# A helical minibinder against Flavobacteriaceae thymidylate synthase

A tyrosine on one of the target's helices was the landmark of this site. Beside it ran a short loop and a strand, with a tryptophan-bearing helix beyond. The target was a Flavobacteriaceae protein annotated as thymidylate synthase, possibly a single domain of it, and the binder was an 86-residue minibinder that faced it with helices 1 and 4.

Target sequence: MKKSYNTPYGLMECYENYLVFHLASDGVTGEASKEILSFAMKHYVNRKYVFIASRKFASPISPSAYKAINPKYMVGLAIVSESDAVKKEAYNEQGLFNGAFSYFKTIAEAEDWANTVVRKS

Starting binder: DRRRKRIYKEQLKEQLQQFLEKFRKEGGSDFDYDKFLKLLEDADNADEFEEFLKRFEKAIKDMPEHFKKYHKNLKKNIKVLKALDQ

All structures and effects on binding were predicted by computation, and none was measured. Each variant was made from, and compared with, the best design so far, called the template.

## Contacts along the target strand

Gln11Glu changed a helix 1 residue that hydrogen-bonded to target Tyr91 and lay against Tyr103. The edit was expected to help, and this variant became the template. Glu11 kept those contacts, pressed against Tyr91 and added a hydrogen bond to the Tyr103 backbone. A carboxylate is a strong acceptor, which probably suited the strand's backbone NH.

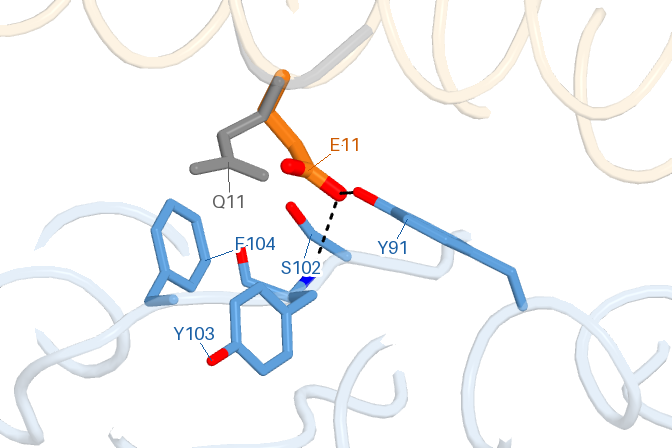
Gln11Glu near target Tyr91 and Tyr103, with the old side chain in gray, the new one in orange and target residues in blue. Throughout, dashed lines are the polar contacts of just the one model drawn; only those that persist from model to model count as bonds in the text.

In Ile7Leu/Asn77Lys/Leu84Met, the outgoing Ile7 had touched target Phe104 and Glu109, Asn77 had touched Phe101 and bonded to its backbone, and Leu84 had rested on Thr116. The combination was expected to hurt badly. No reliable complex emerged. Lysine lacks asparagine's short amide for pairing with a strand, a possible cause that could not be separated from the other edits.

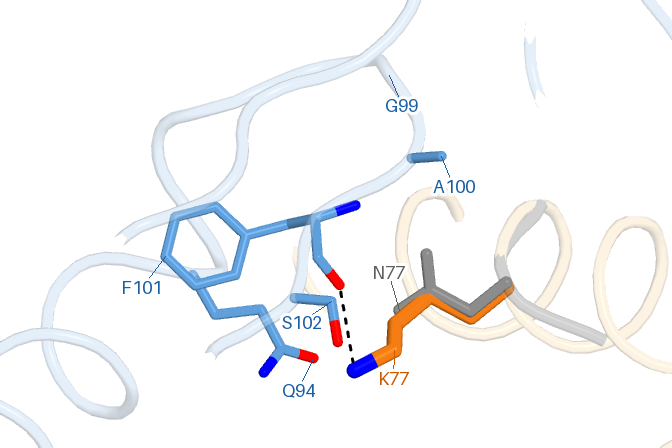
Asn77Lys beside target Ala100, Phe101 and Ser102.

Tyr8Asn/Glu11Asp shortened the new glutamate and removed a ring that met target Phe104, Trp113 and Thr116, with hydrogen bonds to Thr116 and the Asp112 and Trp113 backbone. This too was expected to hurt greatly, and the binder's placement became uncertain. Putting a small polar group against aromatic surface while shortening the reach at position 11 may have weakened neighboring holds together.

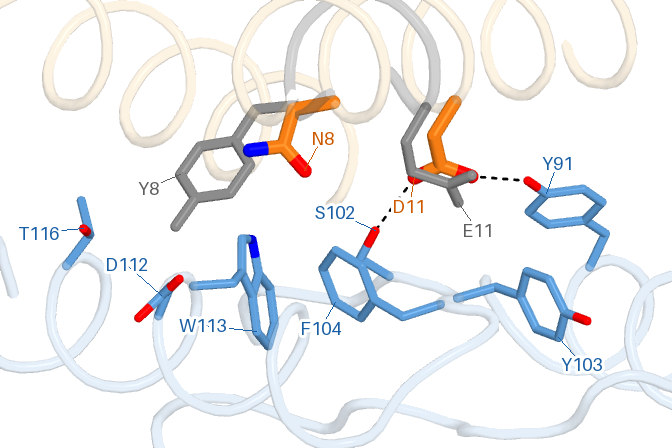
Tyr8Asn/Glu11Asp with target Tyr91, Tyr103, Phe104 and Trp113.

Leu12Ile/Asn73Gln paired a binder position without steady target contact with one on helix 4 that bonded to target Gln94 and the backbone of Phe97 and Gly99. The pair was expected to help and was carried forward. Gln73 kept those bonds and also reached the Gln94 backbone and Phe101, while Ile12 stayed off the target. The longer amide plausibly fitted the loop better, though it was not tested alone.

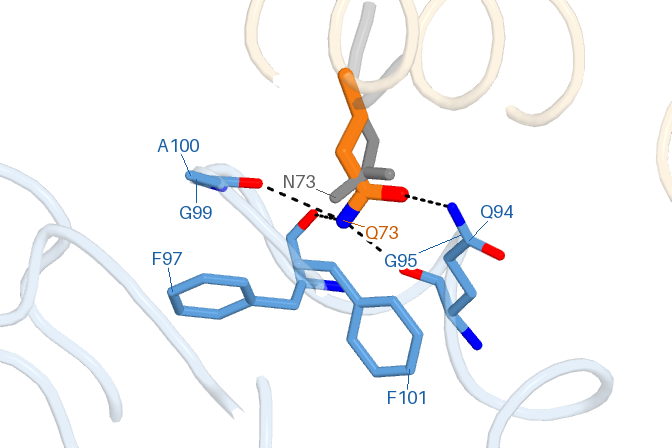
Asn73Gln among target Gln94, Phe97, Gly99 and Phe101.

Glu11Asp was then tried by itself, at the binder residue bridging target Tyr91 and Tyr103. It was expected to hurt. Asp11 retained the hydrogen bonds and added one to Ser102, but leaned on Ser102 in place of the two tyrosines. With the charge unchanged, glutamate's extra length seemed to be what mattered.

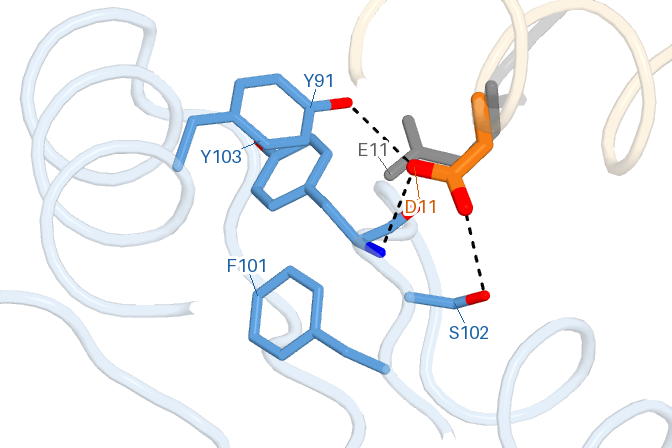
Glu11Asp beside target Tyr91, Ser102 and Tyr103.

## The Tyr91 helix and the flanks of the site

Tyr70His replaced a helix 4 ring that lay against target Gln94 and hydrogen-bonded to it. No real change in binding was expected, and the template stayed. His70 only grazed Gln94, suggesting that the tyrosine's contact had contributed little.

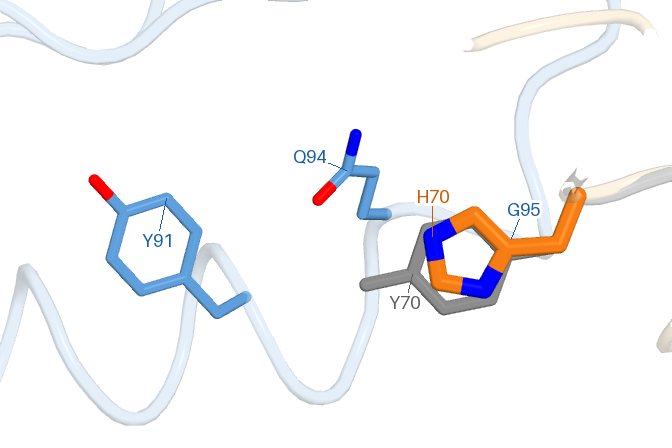
Tyr70His near target Gln94 and Gly95.

Arg4Glu/Gln15Leu altered two helix 1 residues. Arg4 had touched target Asp112, while Gln15 had lain against Tyr91 and bonded to Gln94 and the Phe101 backbone. The variant was expected to hurt severely. Glu4 put a negative charge next to Asp112, and Leu15 filled space without making hydrogen bonds. Repulsion, stranded polar partners or both could have been responsible.

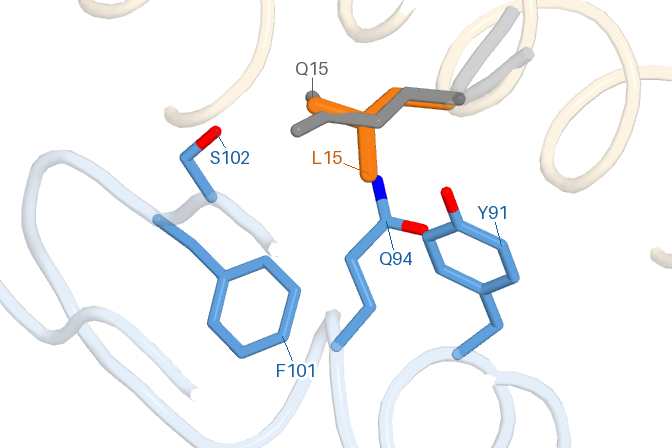
Gln15Leu with target Tyr91, Gln94 and Phe101.

Before Tyr8Arg/Lys22Gln, binder Tyr8 contacted target Phe104 and bonded to Trp113, and Lys22 bonded to the Tyr91 backbone. The edits were expected to hurt heavily, leaving no dependable model of the complex. A charged arginine may have been ill suited to the aromatic patch, although the lysine's removal could also have counted.

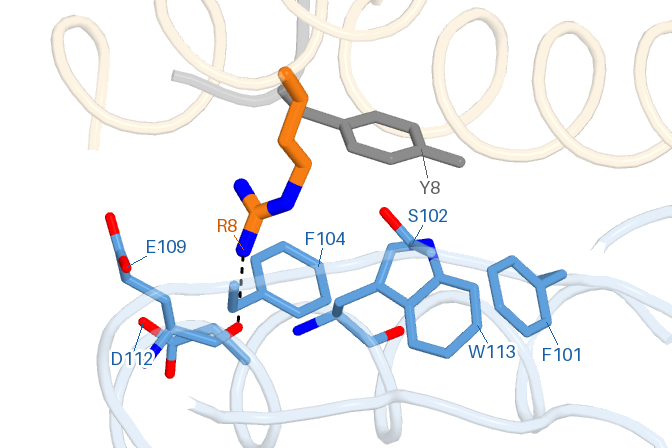
Tyr8Arg near target Phe104, Asp112 and Trp113.

Gln18Asn/Val80Trp/Gln86Glu changed residues that had, respectively, touched target Tyr91, touched Thr116 and Val117, and bonded to Lys120. Together they were expected to hurt a great deal. Asn18 still met Tyr91, Glu86 made no lasting contact, and Trp80 spread across Ala100, Val117 and Lys120. Binder Lys76 and Leu84 lost their contacts, so the bulky ring may have pushed helix 4 away.

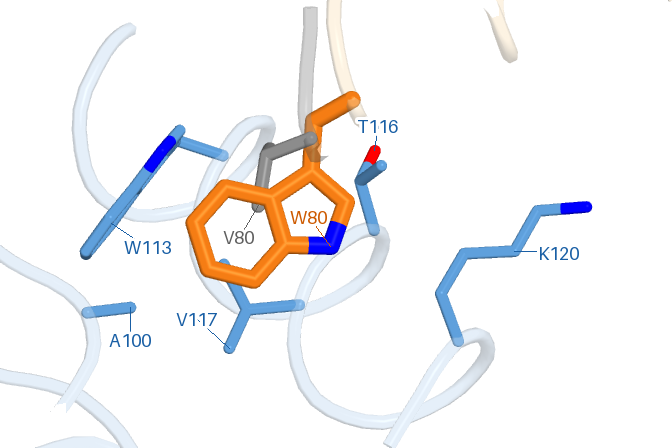
Val80Trp with target Ala100, Val117 and Lys120.

Arg4Gln/Glu14Asp returned to helix 1, where Arg4 sat against target Asp112 and Glu14 against Lys87 and Tyr91. This variant was expected to help, so it took over as template. Gln4 kept the Asp112 contact, and Asp14 formed a salt bridge with Lys87. The shorter acid may have been better placed for that lysine, and neutral Gln4 avoided the like charge that Arg4 had brought near target Arg119 in the starting design.

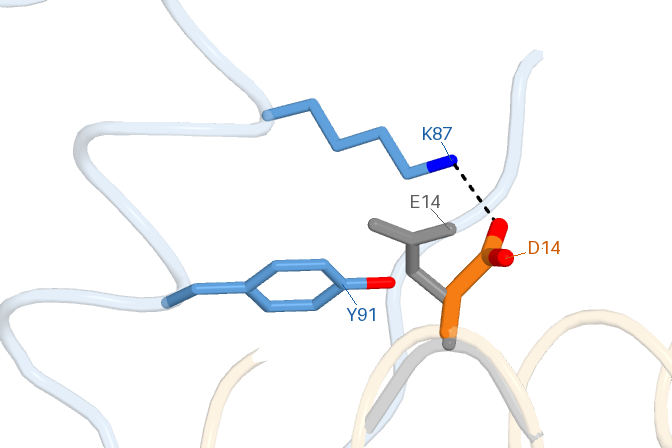
Glu14Asp beside target Lys87 and Tyr91.

Gln18Asn/Tyr70Ile trimmed the binder's contacts with target Tyr91 and Gln94, respectively. The two edits were expected to help, and both were kept. Each new residue touched the same partner as before, and binder Lys69 now reached target Gly95. A compact side chain at position 70 may have let helix 4 settle closer. The result also suggested that Asn18 was not the main trouble in the Trp80 variant.

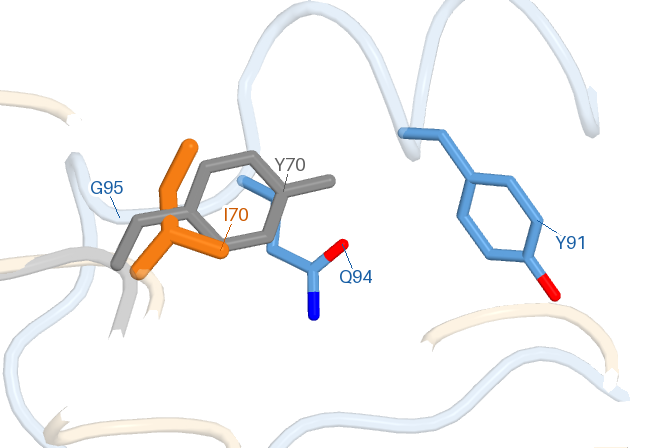
Tyr70Ile near target Gln94 and Gly95.

## The Trp113 patch and the neighboring loop

Tyr8Phe/Ile70Leu/Val80Ile was a conservative set. Binder Tyr8 had touched target Ser102 and Phe104 and bonded to Trp113, Ile70 had touched Gln94, and Val80 had touched Val117. The set was expected to hurt. Phe8 lost Phe104 and the hydrogen bond, while Leu70 added Gly95 and Ile80 stayed on Val117. Binder Gln73 also lost its bonds to the Gly95 and Phe97 backbone, so a small shift of helix 4 may have contributed.

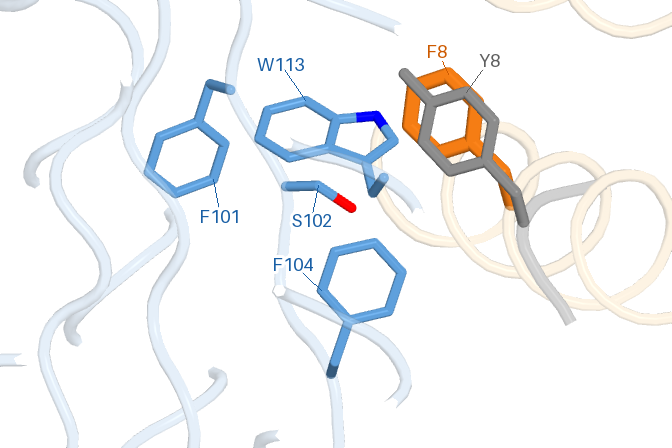
Tyr8Phe with target Ser102, Phe104 and Trp113.

Ile7Val/Val80Leu shrank the residue against target Phe104 and Glu109 and enlarged the one against Val117. It was expected neither to help nor to hurt, and was not adopted. Val7 kept its partners, and Leu80 extended to Trp113, Thr116 and Lys120 as binder Tyr8 slid off Phe104. Both positions appeared to tolerate a modest change in aliphatic size.

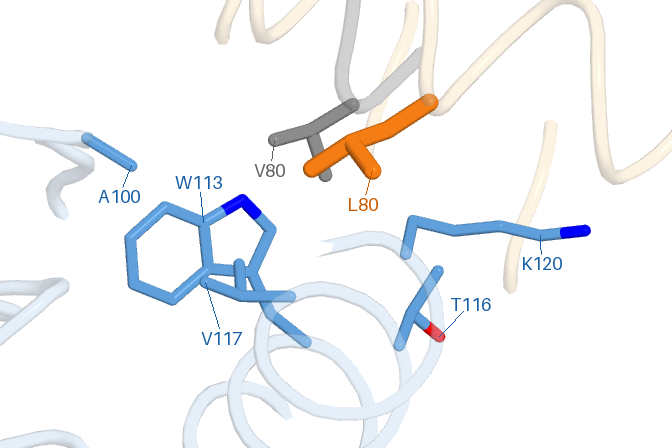
Val80Leu with target Trp113, Thr116, Val117 and Lys120.

Ile7Phe/Gln15Met/Gln73Asn involved the same Phe104 contact and two binder glutamines. Both bonded to target Gln94, Gln15 also to the Phe101 backbone and Gln73 to the backbone of Gly95, Phe97 and Gly99. The variant was expected to hurt substantially. Phe7 lost Phe104, Met15 made no hydrogen bonds, and Asn73 held the loop backbone only at Gly99. Binder Glu11 also let go of the Tyr103 backbone. The thinner polar network was a likely cause, echoing the Leu15 variant.

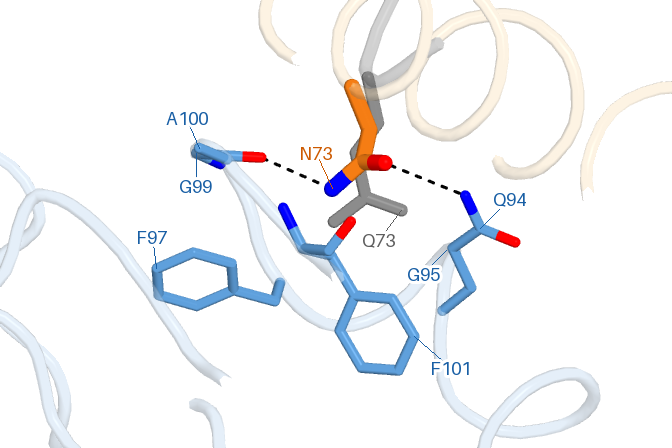
Gln73Asn among target Gln94, Gly95, Phe97 and Gly99.

Gly27Ile/Phe36Tyr edited helices 1 and 2 at positions with no steady target contact. Binding was expected to stay about the same, and the template was retained. Neither new side chain engaged the target, which probably explained the indifference.

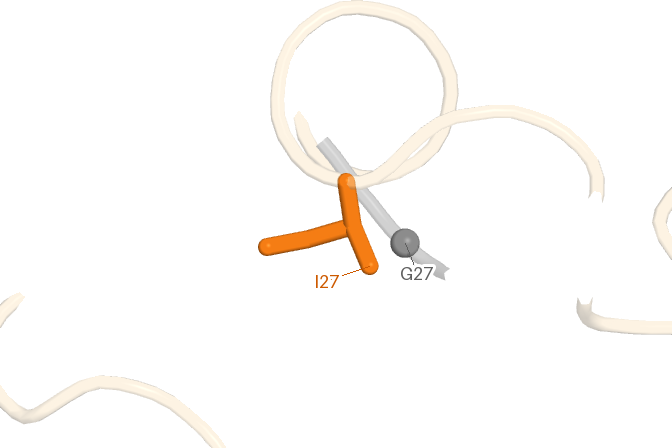
Gly27Ile, with no target residue close enough to be drawn.

## The polar center and its edges

Glu11Tyr/Asp14Gln replaced the binder acid that bonded to target Tyr91 and the Tyr103 backbone, along with the one paired with Lys87. The edits were expected to hurt sharply. The binder could no longer be placed with confidence. Glutamine cannot form a salt bridge, and tyrosine was probably too large for the glutamate's position.

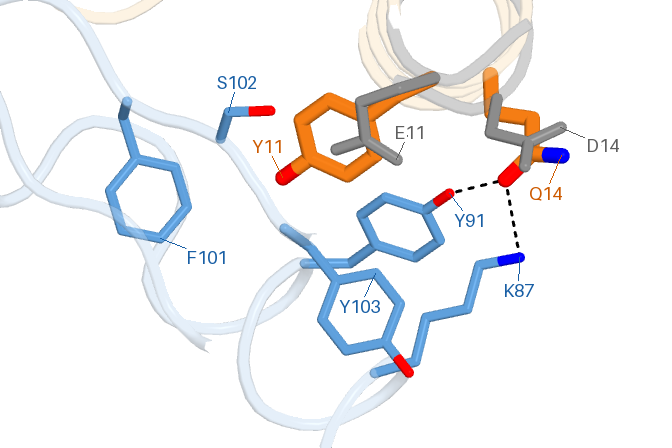
Glu11Tyr/Asp14Gln with target Lys87, Tyr91 and Tyr103.

In Leu74Asn/Asn77Tyr, binder Leu74 had only brushed target Gln94, whereas Asn77 had bonded to the Phe101 backbone. This variant was expected to hurt a lot. Asn74 gained a bond to Gln94 and Tyr77 one to Ser102, but the Phe101 backbone bond disappeared and binder Ile70 left Gln94. The new side-chain bonds apparently did not make up for a close fit to the strand.

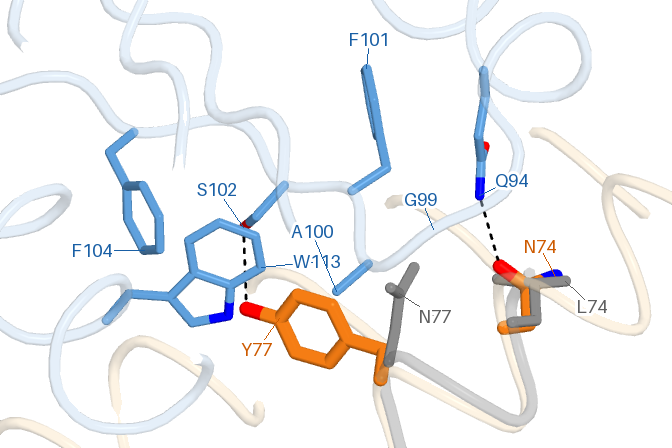
Leu74Asn/Asn77Tyr with target Gln94, Phe101 and Ser102.

Gln73Ile/Asn77Tyr exchanged the helix 4 amides that held the target's loop backbone and Phe101. It was expected to hurt drastically, and no trustworthy binding arrangement was found. Isoleucine's side chain cannot hydrogen-bond, so with Asn77 also gone, helix 4 probably lost its main means of alignment.

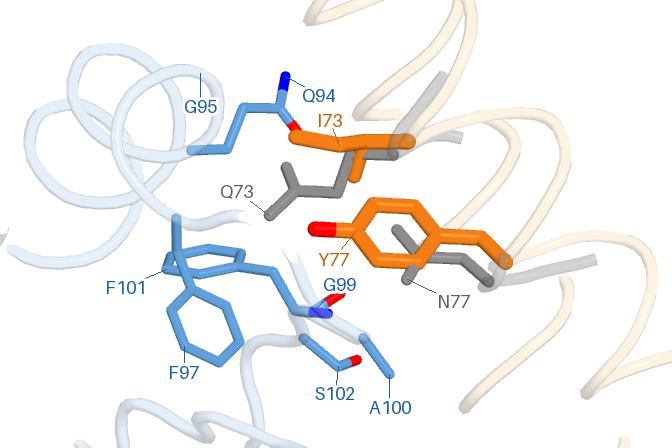
Gln73Ile/Asn77Tyr with target Gln94, Phe97, Gly99 and Phe101.

Tyr8Leu/Lys69Ile/Leu74Ile removed the binder ring that met target Ser102, Phe104 and Trp113, and changed residues touching Gly95 and, faintly, Gln94. The trio was expected to help and became the template. Leu8 only skimmed Trp113, and Ile74 made no steady contact. Ile69 stayed on Gly95, now joined by binder His66 and Ile70. Glycine leaves a helix surface open to nonpolar side chains, so better coverage there may have supplied the gain. The contacts did not explain why Leu8 was tolerated, but the tyrosine was evidently dispensable in this combination.

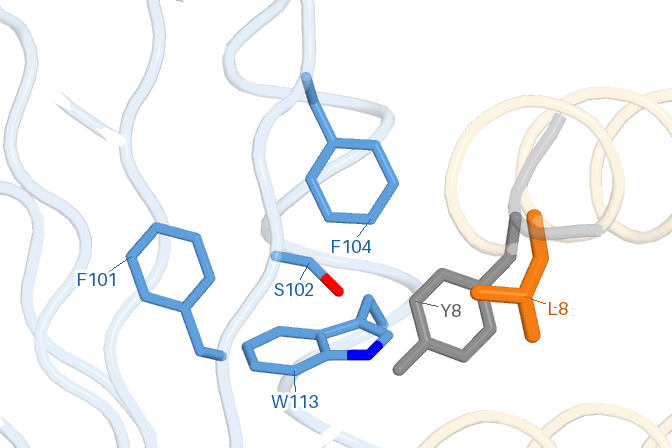
Tyr8Leu near target Ser102, Phe104 and Trp113.

## What the site asked of a binder

That last variant was the best overall, with a confidently modelled interface and far better predicted binding than the start. It carried Arg4Gln/Tyr8Leu/Gln11Glu/Leu12Ile/Glu14Asp/Gln18Asn/Lys69Ile/Tyr70Ile/Asn73Gln/Leu74Ile.

Final binder: DRRQKRILKEEIKDQLQNFLEKFRKEGGSDFDYDKFLKLLEDADNADEFEEFLKRFEKAIKDMPEHFKIIHKQIKKNIKVLKALDQ

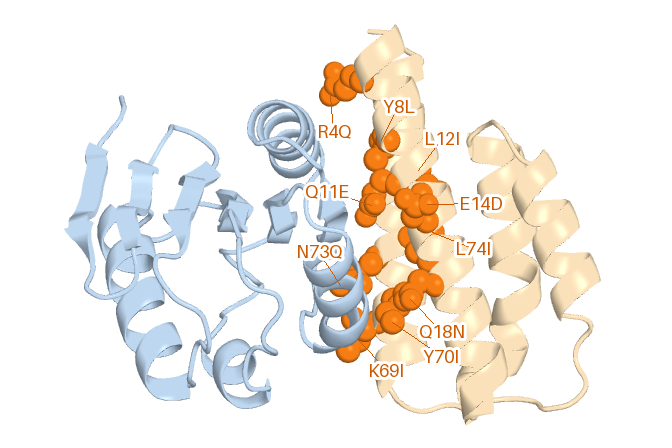
The whole final complex, with the target in pale blue, the binder in pale orange and side chains that differ from the start as orange spheres.

The predictions favored polar side chains of the right length, aimed at exposed target backbone. On binder helix 1, that meant Glu11 for target Tyr91 and Tyr103, and Gln15 for Gln94 and Phe101, supported by Asp14 opposite Lys87. On helix 4, it meant Gln73 for the Phe97 to Gly99 loop and Asn77 for Phe101. Of these, only position 11 was tested alone.

Around that center, the favored designs had aliphatic residues: isoleucine at binder positions 69 and 70 over target Gly95, isoleucine or valine at 7 against Phe104, and valine or leucine at 80. Position 8 accepted tyrosine or leucine, and position 4 a neutral amide.

The predictions argued against shortening Glu11 and, less directly, against replacing the amides at 15, 73 and 77 with hydrophobic or bulky groups. Large rings at 7, 11 or 80, asparagine or arginine at 8, and an acid facing target Asp112 appeared only in variants expected to hurt badly, always alongside other edits.